Substitutions in a minibinder against a Nymphaea colorata gag domain protein

The starting design is an 81-residue minibinder that lays two helices against a retrotransposon gag domain-containing protein from Nymphaea colorata. All structures and binding effects described here come from computation rather than measurement.

The target sequence, possibly a single domain of the protein: MLTRKLQLYHKQDKHVIEYVSGFKAICDELAAIEKPLGDNDKVFWLVNGLGPRYELFMTSILKLPVPSYLDVVSLLQGHEKIKDLHAGETRLNNQMAFFTQ

The starting binder: SRRERLEAILKFLLEQLAWLERYLELGQAALKEAEAALKKDPGNKQIIQRVAWLKSFIKHVKNSIADTKEMIAETIAKLNQ

The predicted pose of the binder on its target:
């Protein structure tokens, strides 16, 4: 039912703002039927929908002691801002990958 | 077409399964490290919480693998109709 909706919810080509907003809407639907997701559950389902392009992001999340949902959302938005800047400036600087170490 | 739509869903599910299995590997490696750290510092509440968080994450990944495999089987069954 709503669980299957979470399993099939994925980011693919959505902008990060749209992805997080759509995820929040599903979380709100669950809360409305008195089945709210816990913080750890939100983290899992949010990252579940990111897909293979986010392996490095996922690796960084798994190094955190106990990442909260809000922390992960903030980190994802920051990850996407760096990615957007890098894509827009690829012609100017191809060395940006060294910043992530 | 219906067949093309089902084949696209199947491709998506197979790719998702592969990445869930990768997430399982990453989570299990992180848990092994956290359990080793806890052994060295058994009363450390932050490490205890981290181990618990990682175990919960791995449980979710395993459940999602099972659910994805079920969806793959359903999609294959629909393709054979």
């Amino acid at each position: 039912m709503l669980t299957r909706k979470l399993q099939l919810y994925h980011k693919q080509d959505k902008h990060v703002i749209e992805y997080v907003s759509g995820f929040k809407a599903i979380c709100d639907e669950l809360a409305a039927i008195e089945k709210p997701l816990g913080d750890n559950d939100k983290v899992f389902w949010l990252v579940n929908g990111l897909g293979p392009r986010y392996e490095l992001f996922m690796t960084s999340i798994l190094k955190l002691p106990v990442p909260s949902y809000l922390d992960v959302v903030s980190l994802l938005q920051g990850h996407e801002k760096i990615k957007d800047l890098h894509a827009g400036e690829t012609r100017l600087n191809n060395q940006m990958a060294f910043f992530t170490q | 077409s219906r067949r093309e739509r089902l084949e696209a869903i199947l491709k998506f599910l197979l790719e998702q399964l592969a990445w869930l299995e990768r997430y399982l590997e990453l989570g299990q490696a992180a848990l092994k490290e956290a359990e080793a750290a806890l052994k060295k510092d058994p009363g450390n509440k932050q490490i205890i919480q981290r181990v618990a968080w990682l175990k919960s994450f791995i449980k979710h990944v395993k459940n999602s693998i099972a659910d994805t495999k079920e969806m793959i089987a359903e999609t294959i069954a629909k393709l054979n109709q």

On the binder's first helix, Phe12 rests against target Leu8 and His10, Trp19 against target Pro52 and Glu55, and Tyr23 against target Val47 and Met58. On the second, Arg50 hydrogen-bonds to the backbone of target Leu62 and Leu64, Trp53 lies between target Asn40 and Val66, and Phe57 and His60 meet target Phe44. Each round alters the parent sequence, meaning the best design so far.

Do Ala30 to Met and Arg50 to Tyr reduce how well the binder holds the target? Yes, the predicted hold is reduced, and the parent stays. Met30 reaches target Leu62 and Lys63, but Tyr50 keeps only the backbone bond to target Leu62, giving up arginine's contacts with target Leu64 and Pro65. Losing that loop may outweigh the added packing.

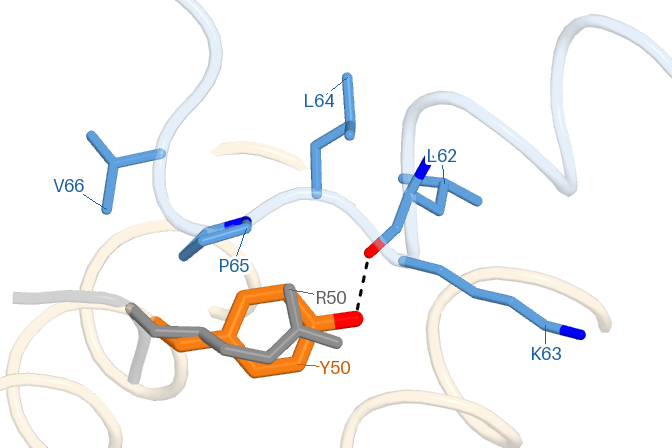
Arg50 to Tyr, with the old side chain in gray, the new one in orange, and target Leu62 through Val66 in blue. Only one of the repeated predictions is pictured each time, with dashes for its possible hydrogen bonds; the description keeps to bonds found in a majority of the models.

How would Trp19 to Ile and Arg22 to Tyr change engagement with the target? Modelled engagement is about the same, so neither is kept. Ile19 still covers target Pro52, trading target Glu55 for Gly51. Tyr22 replaces the salt bridge to target Glu55 with a hydrogen bond, so both positions seem to find workable alternatives.

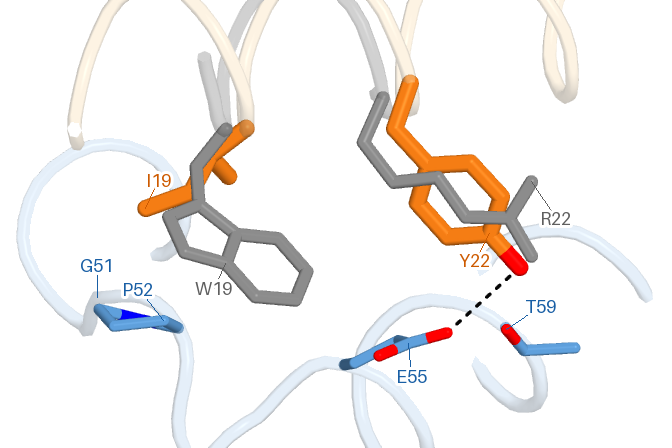
Trp19 to Ile and Arg22 to Tyr, beside target Gly51, Pro52 and Glu55.

What do Phe12 to Met and Arg50 to His do to affinity? They raise predicted affinity, and both enter the parent sequence. Met12 touches the same target residues as phenylalanine, Leu8 and His10. His50 preserves arginine's backbone bonds and lies along target Lys63 and Leu64 as well as Pro65. A compact ring that donates hydrogen bonds may suit this loop, though neither substitution is tested alone.

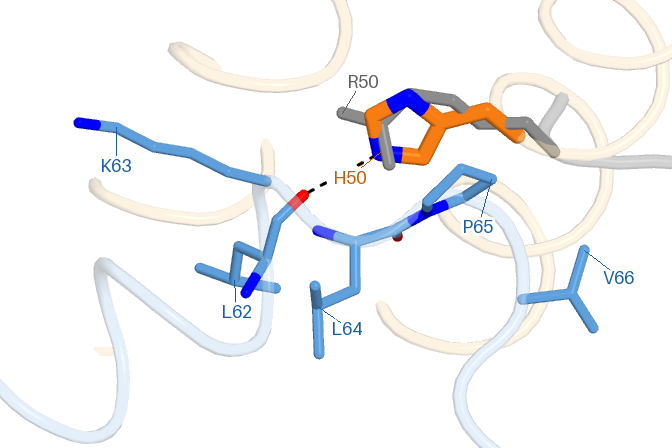
Arg50 to His, beside target Leu62 through Val66.

Do Met12 to Phe and His60 to Phe loosen the binder's hold? No, the computed hold becomes firmer, and both are carried forward. Position 12 regains its original ring with the same partners. His60 bonded to target Asp41 and touched target Phe44; Phe60 gives up the bond and spreads across target Phe44, Trp45 and Asn48. This largely aromatic patch plausibly prefers a nonpolar ring.

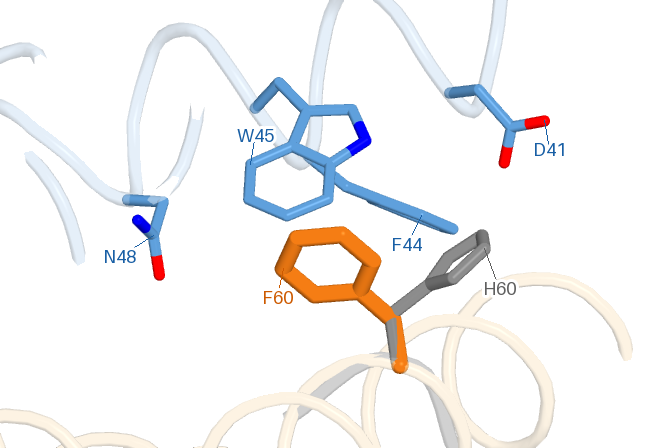
His60 to Phe, with target Asp41, Phe44, Trp45 and Asn48.

How would Gln49 to Ile and Phe60 to Tyr affect engagement? They greatly weaken predicted engagement and are dropped. Ile49 settles against target Val66, which glutamine only grazed. Tyr60 bonds to target Asp41 and keeps target Phe44, but leaves Trp45 and Asn48, while binder Trp53 and Ser56 lose target Phe44. The hydroxyl may draw the ring out of a better position.

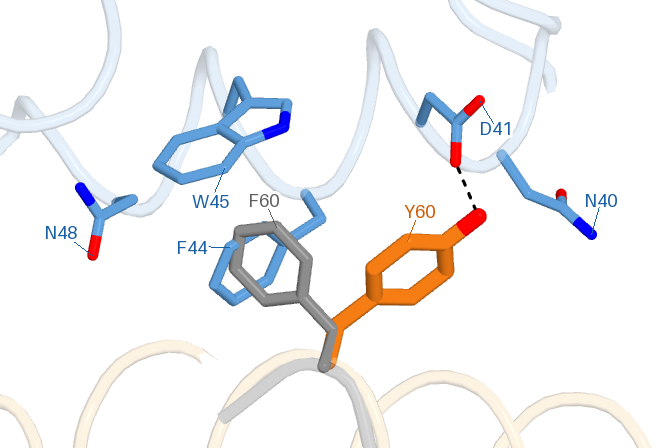
Phe60 to Tyr, with target Asp41, Phe44, Trp45 and Asn48.

What happens to affinity with Ala30 to Leu and Glu74 to Lys? Predicted affinity falls, and the parent stands. Leu30 adds contact with target Leu62 and Lys63, while Lys74 turns a salt bridge with target Arg4 into a meeting of positive charges. Repulsion is a likely cost, although this is also the second losing variant with a larger residue at position 30.

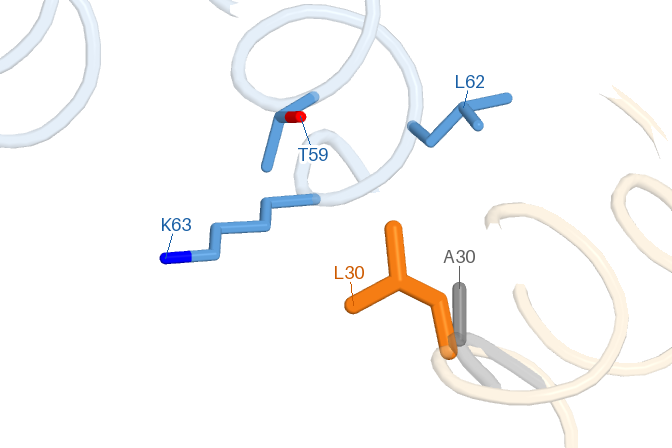
Ala30 to Leu, near target Thr59, Leu62 and Lys63.

Is the hold reduced by Phe12 to Val and Leu20 to Phe? Yes, the modelled hold is reduced, so neither is retained. Phe20 makes fuller contact with target Asn48, but Val12 scarcely reaches target Leu8 and His10. Valine is probably too short for a surface that both phenylalanine and methionine can cover.

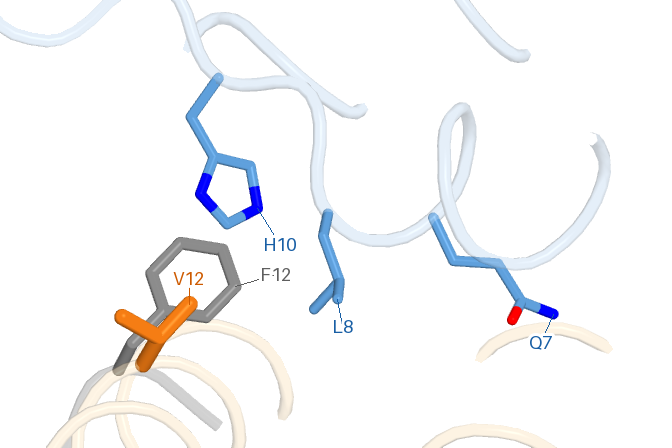
Phe12 to Val, facing target Gln7, Leu8 and His10.

How does engagement respond to Leu26 to Ser and Phe60 to His? Computed engagement weakens sharply, leaving the parent unchanged. Ser26 picks up target Met58. His60 bonds to target Asp41 and abandons target Trp45 and Asn48, just as tyrosine did. The repetition suggests that this bond is a poor exchange for phenylalanine's packing, though serine, a weak helix former, may contribute.

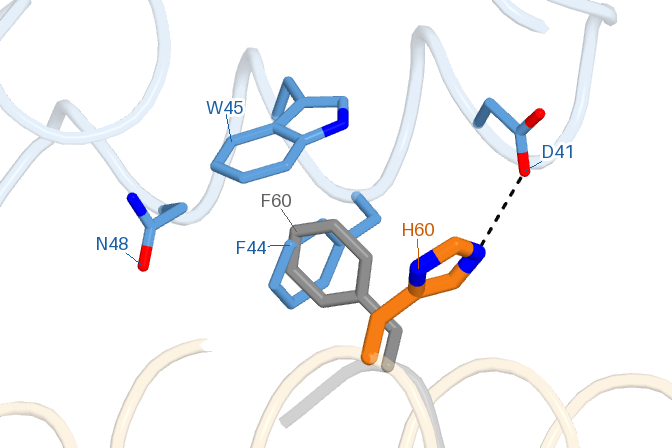
Phe60 to His, with target Asp41, Phe44, Trp45 and Asn48.

What do His50 to Leu and Trp53 to Ile do to affinity? They lower expected affinity and are set aside. Leu50 stays against the loop, but its side chain cannot bond to the backbone of target Leu62 and Leu64. Ile53 retains target Phe44 and Val66 while losing Leu62, Pro67 and the bond to Asn40. Either loss could explain the result.

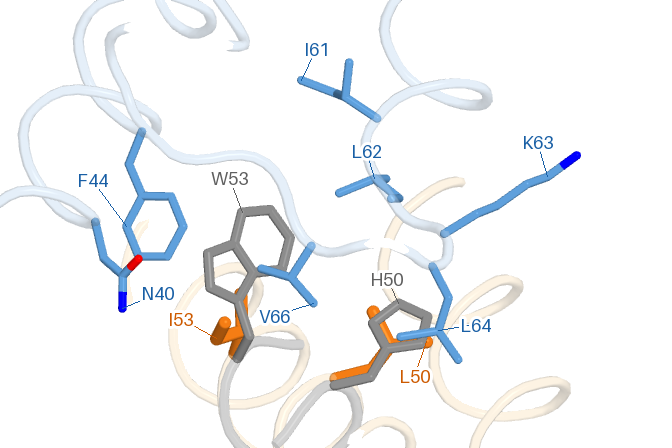
His50 to Leu and Trp53 to Ile, with target Asn40, Phe44, Leu62, Leu64 and Val66.

Do Leu20 to Val and Leu26 to Pro weaken the hold? Yes, the predicted hold is greatly reduced, and the parent remains. Both positions only skim the target before and after, so their own contacts explain little. Proline lacks the backbone hydrogen that a helix needs and may distort the first helix, where binder Gln16, Trp19, Arg22 and Tyr23 all change contacts.

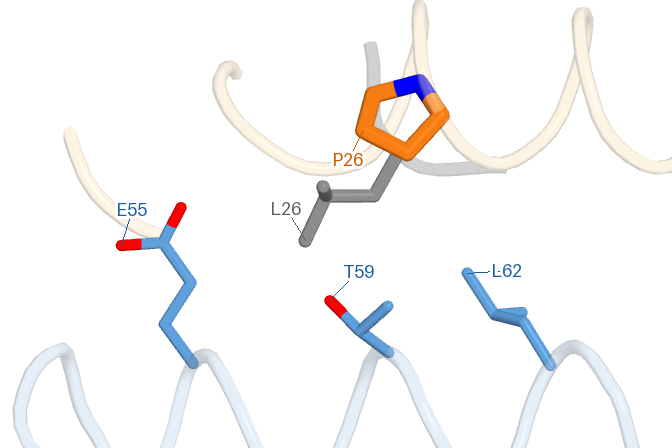
Leu26 to Pro, near target Glu55, Thr59 and Leu62.

How would Tyr23 to Trp and Leu26 to Glu alter engagement? Modelled engagement becomes much weaker, and both are discarded. Trp23 adds contact with target Asn48 but loses tyrosine's bond to the backbone of target Val47. Glu26 reaches target Met58 and bonds to target Thr59, yet sits close to target Glu55. Charge repulsion, the bulkier ring or both may be responsible.

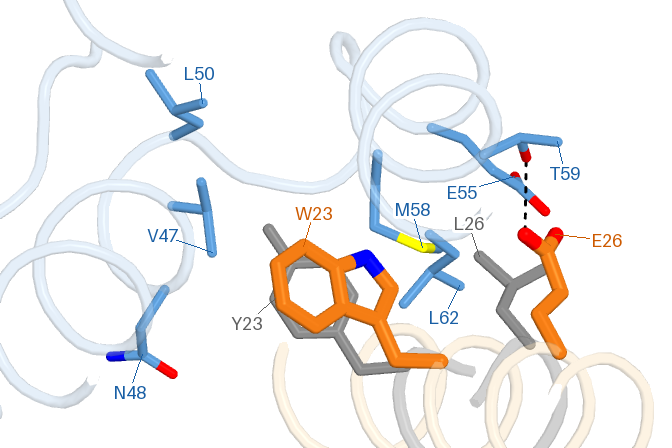
Tyr23 to Trp and Leu26 to Glu, with target Val47, Asn48, Glu55, Met58 and Thr59.

Where do Gly27 to Leu and Trp53 to Ile leave affinity? They lower predicted affinity, so the parent is kept. Leu27 gains contact with target Leu62. Ile53 touches target Asn40 and Val66, but lacks tryptophan's hydrogen bond and its reach to target Phe44, Leu62 and Pro67. The smaller side chain appears to underfill this site.

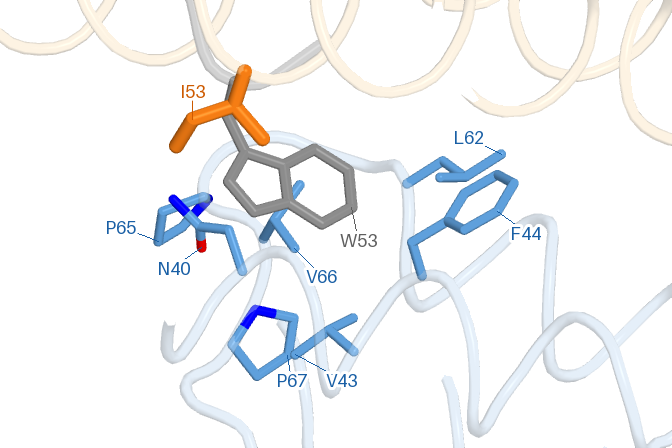
Trp53 to Ile, among target Asn40, Phe44, Leu62, Val66 and Pro67.

Does the binder hold less well with Gln49 to Leu and Trp53 to Ile? Yes, the computed hold is far weaker, and neither is adopted. Leu49 leans on target Val66, while Ile53 keeps only target Phe44. Ile53 has now lost ground with three different companions, which points to tryptophan's value. Replacing Gln49, common to two large declines, may carry its own cost.

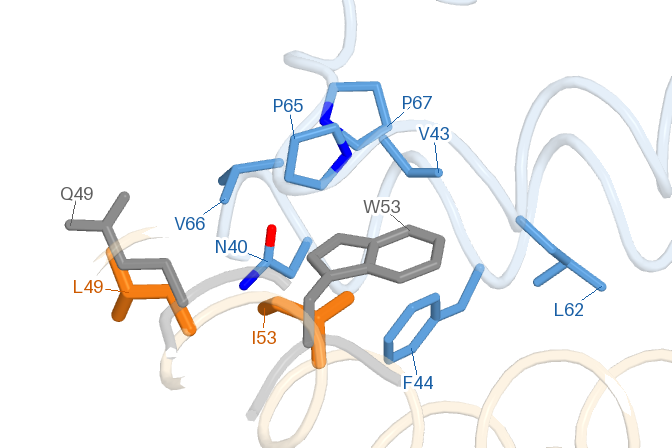
Gln49 to Leu and Trp53 to Ile, with target Asn40, Phe44, Pro65 and Val66.

How would Ile9 to Phe and Tyr23 to Asn change engagement? They strengthen predicted engagement and join the parent sequence. Phe9 reaches target Leu8, whereas isoleucine had no steady partner. Asn23 gives up target Val47 and only brushes target Met58, but binder Trp19 now bonds to the backbone of target Val47 and Asn48, and binder Gln16 to that of Asn48. Binder Glu74 loses its salt bridge. The smaller residue at 23 may let its neighbors settle, though its effect cannot be separated from that of Phe9.

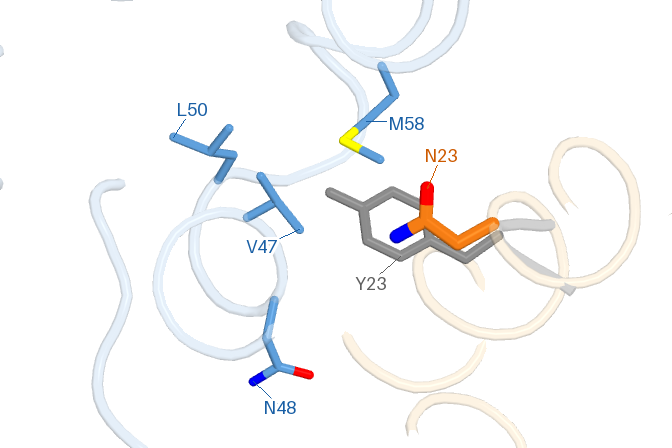
Tyr23 to Asn, near target Val47, Asn48 and Met58.

What do Trp19 to Phe and Ser56 to Gln do to affinity? They leave expected affinity about unchanged, and the parent stays. Phe19 loses tryptophan's backbone bonds and its contact with target Tyr54 and Glu55, but covers target Leu50, Gly51, Pro52 and Met58. Gln56 remains on target Phe44 and adds a bond to target Asn40, which may compensate.

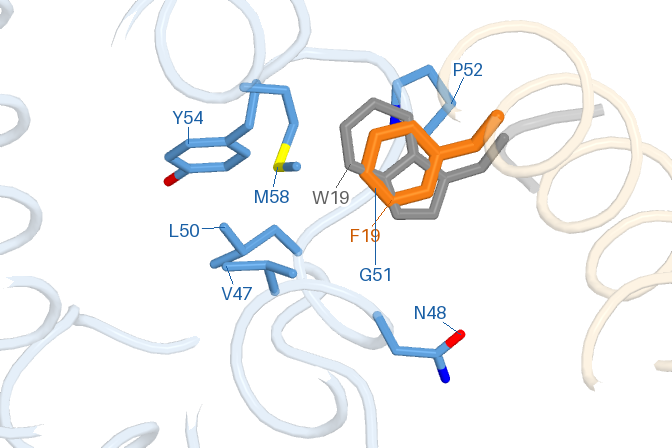
Trp19 to Phe, with target Val47, Asn48, Gly51, Pro52 and Met58.

Do Trp19 to His and Trp53 to Leu reduce the hold? Yes, the modelled hold is reduced, and both are dropped. His19 retains only target Gly51 and Pro52. Leu53 touches target Asn40, Phe44 and Pro67, but loses Leu62, Val66 and the hydrogen bond. Shrinking both tryptophans probably leaves too much surface uncovered.

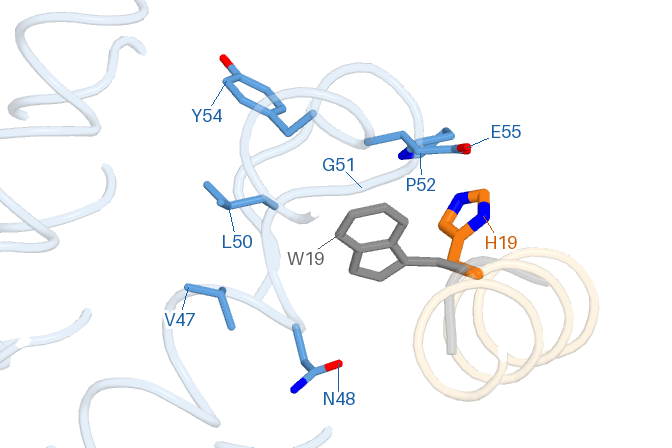
Trp19 to His, with target Val47, Asn48, Gly51, Pro52 and Tyr54.

How does engagement change with Gln46 to Phe and His50 to Val? Predicted engagement stays about level, so the parent continues. Phe46 loses glutamine's contact with target Pro65, and Val50 touches only that proline, without histidine's backbone bonds. The contacts do not explain this tolerance, which cautions against treating those bonds as essential.

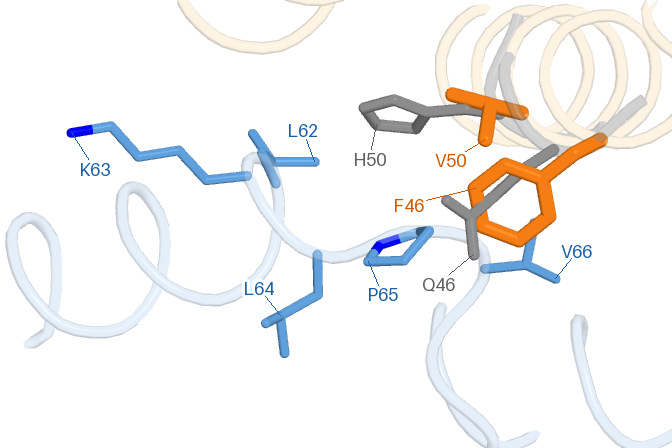
Gln46 to Phe and His50 to Val, beside target Leu62 through Val66.

What becomes of affinity with Leu26 to Tyr and Phe57 to Lys? Computed affinity drops steeply, and neither is kept. Tyr26 bonds to target Glu55 and fills out contact with target Met58 and Thr59. Lys57 loses target Met58 and sits against target Phe44 and Leu62. A charge among these nonpolar residues is probably costly, although every round that replaces Leu26 has also fared much worse.

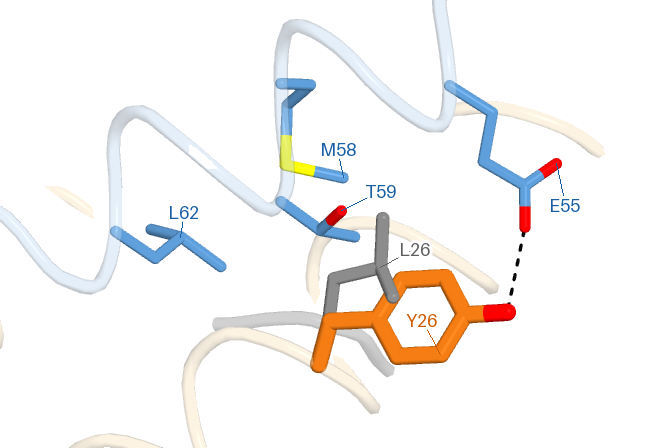
Leu26 to Tyr, with target Glu55, Met58, Thr59 and Leu62.

Is the hold loosened by Arg22 to Leu and Ser64 to Arg? No, the predicted hold is essentially unaffected, and the parent stands. Leu22 stays against target Glu55 without the salt bridge, while Arg64 reaches target Trp45, where serine only grazed target Asn48. Either the bridge matters little or the new contact offsets its loss.

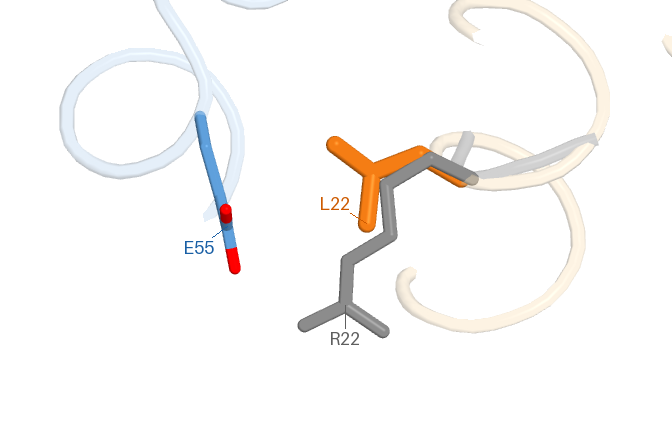
Arg22 to Leu, beside target Glu55.

The best design overall is the parent sequence from round fourteen, which carries Ile9 to Phe, Tyr23 to Asn, Arg50 to His and His60 to Phe. It is predicted to bind far better than the start, and its interface is modelled with confidence.

Its sequence: SRRERLEAFLKFLLEQLAWLERNLELGQAALKEAEAALKKDPGNKQIIQHVAWLKSFIKFVKNSIADTKEMIAETIAKLNQ

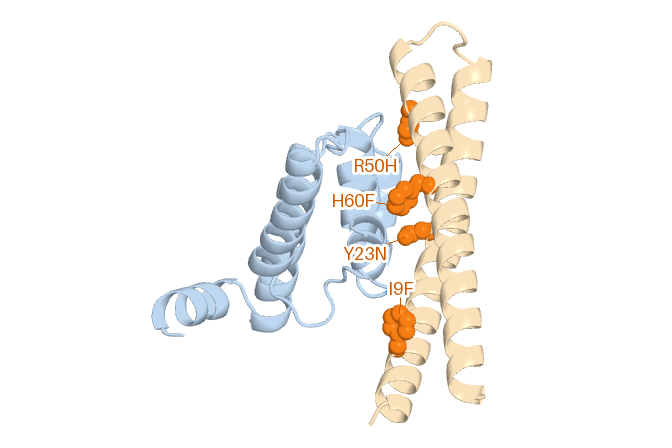
The whole final complex, with the target in pale blue, the binder in pale orange, and side chains that differ from the start as orange spheres.

The predictions favor an aromatic core on the binder's second helix, gathered around target Phe44. Trp53 spans target Leu62, Val66 and Pro67 while bonding to target Asn40, Phe57 covers target Met58 and Leu62, and Phe60 extends to target Trp45. Histidine at binder position 50 fits the adjoining loop, though a variant with valine does about as well.

On the first helix, they favor large nonpolar side chains at 9 and 12 against target Leu8, with the smaller Asn23 accompanying backbone bonds from Gln16 and Trp19 around target Asn48. Positions 19 and 22 tolerate some change. Because substitutions come in pairs, the warnings are inferences: the predictions disfavor a polar ring at 60, a smaller aliphatic residue at 53, a charge at 57, a short side chain at 12, added bulk at 30, replacement of Leu26 or Gln49, and like charges beside target Arg4 or Glu55.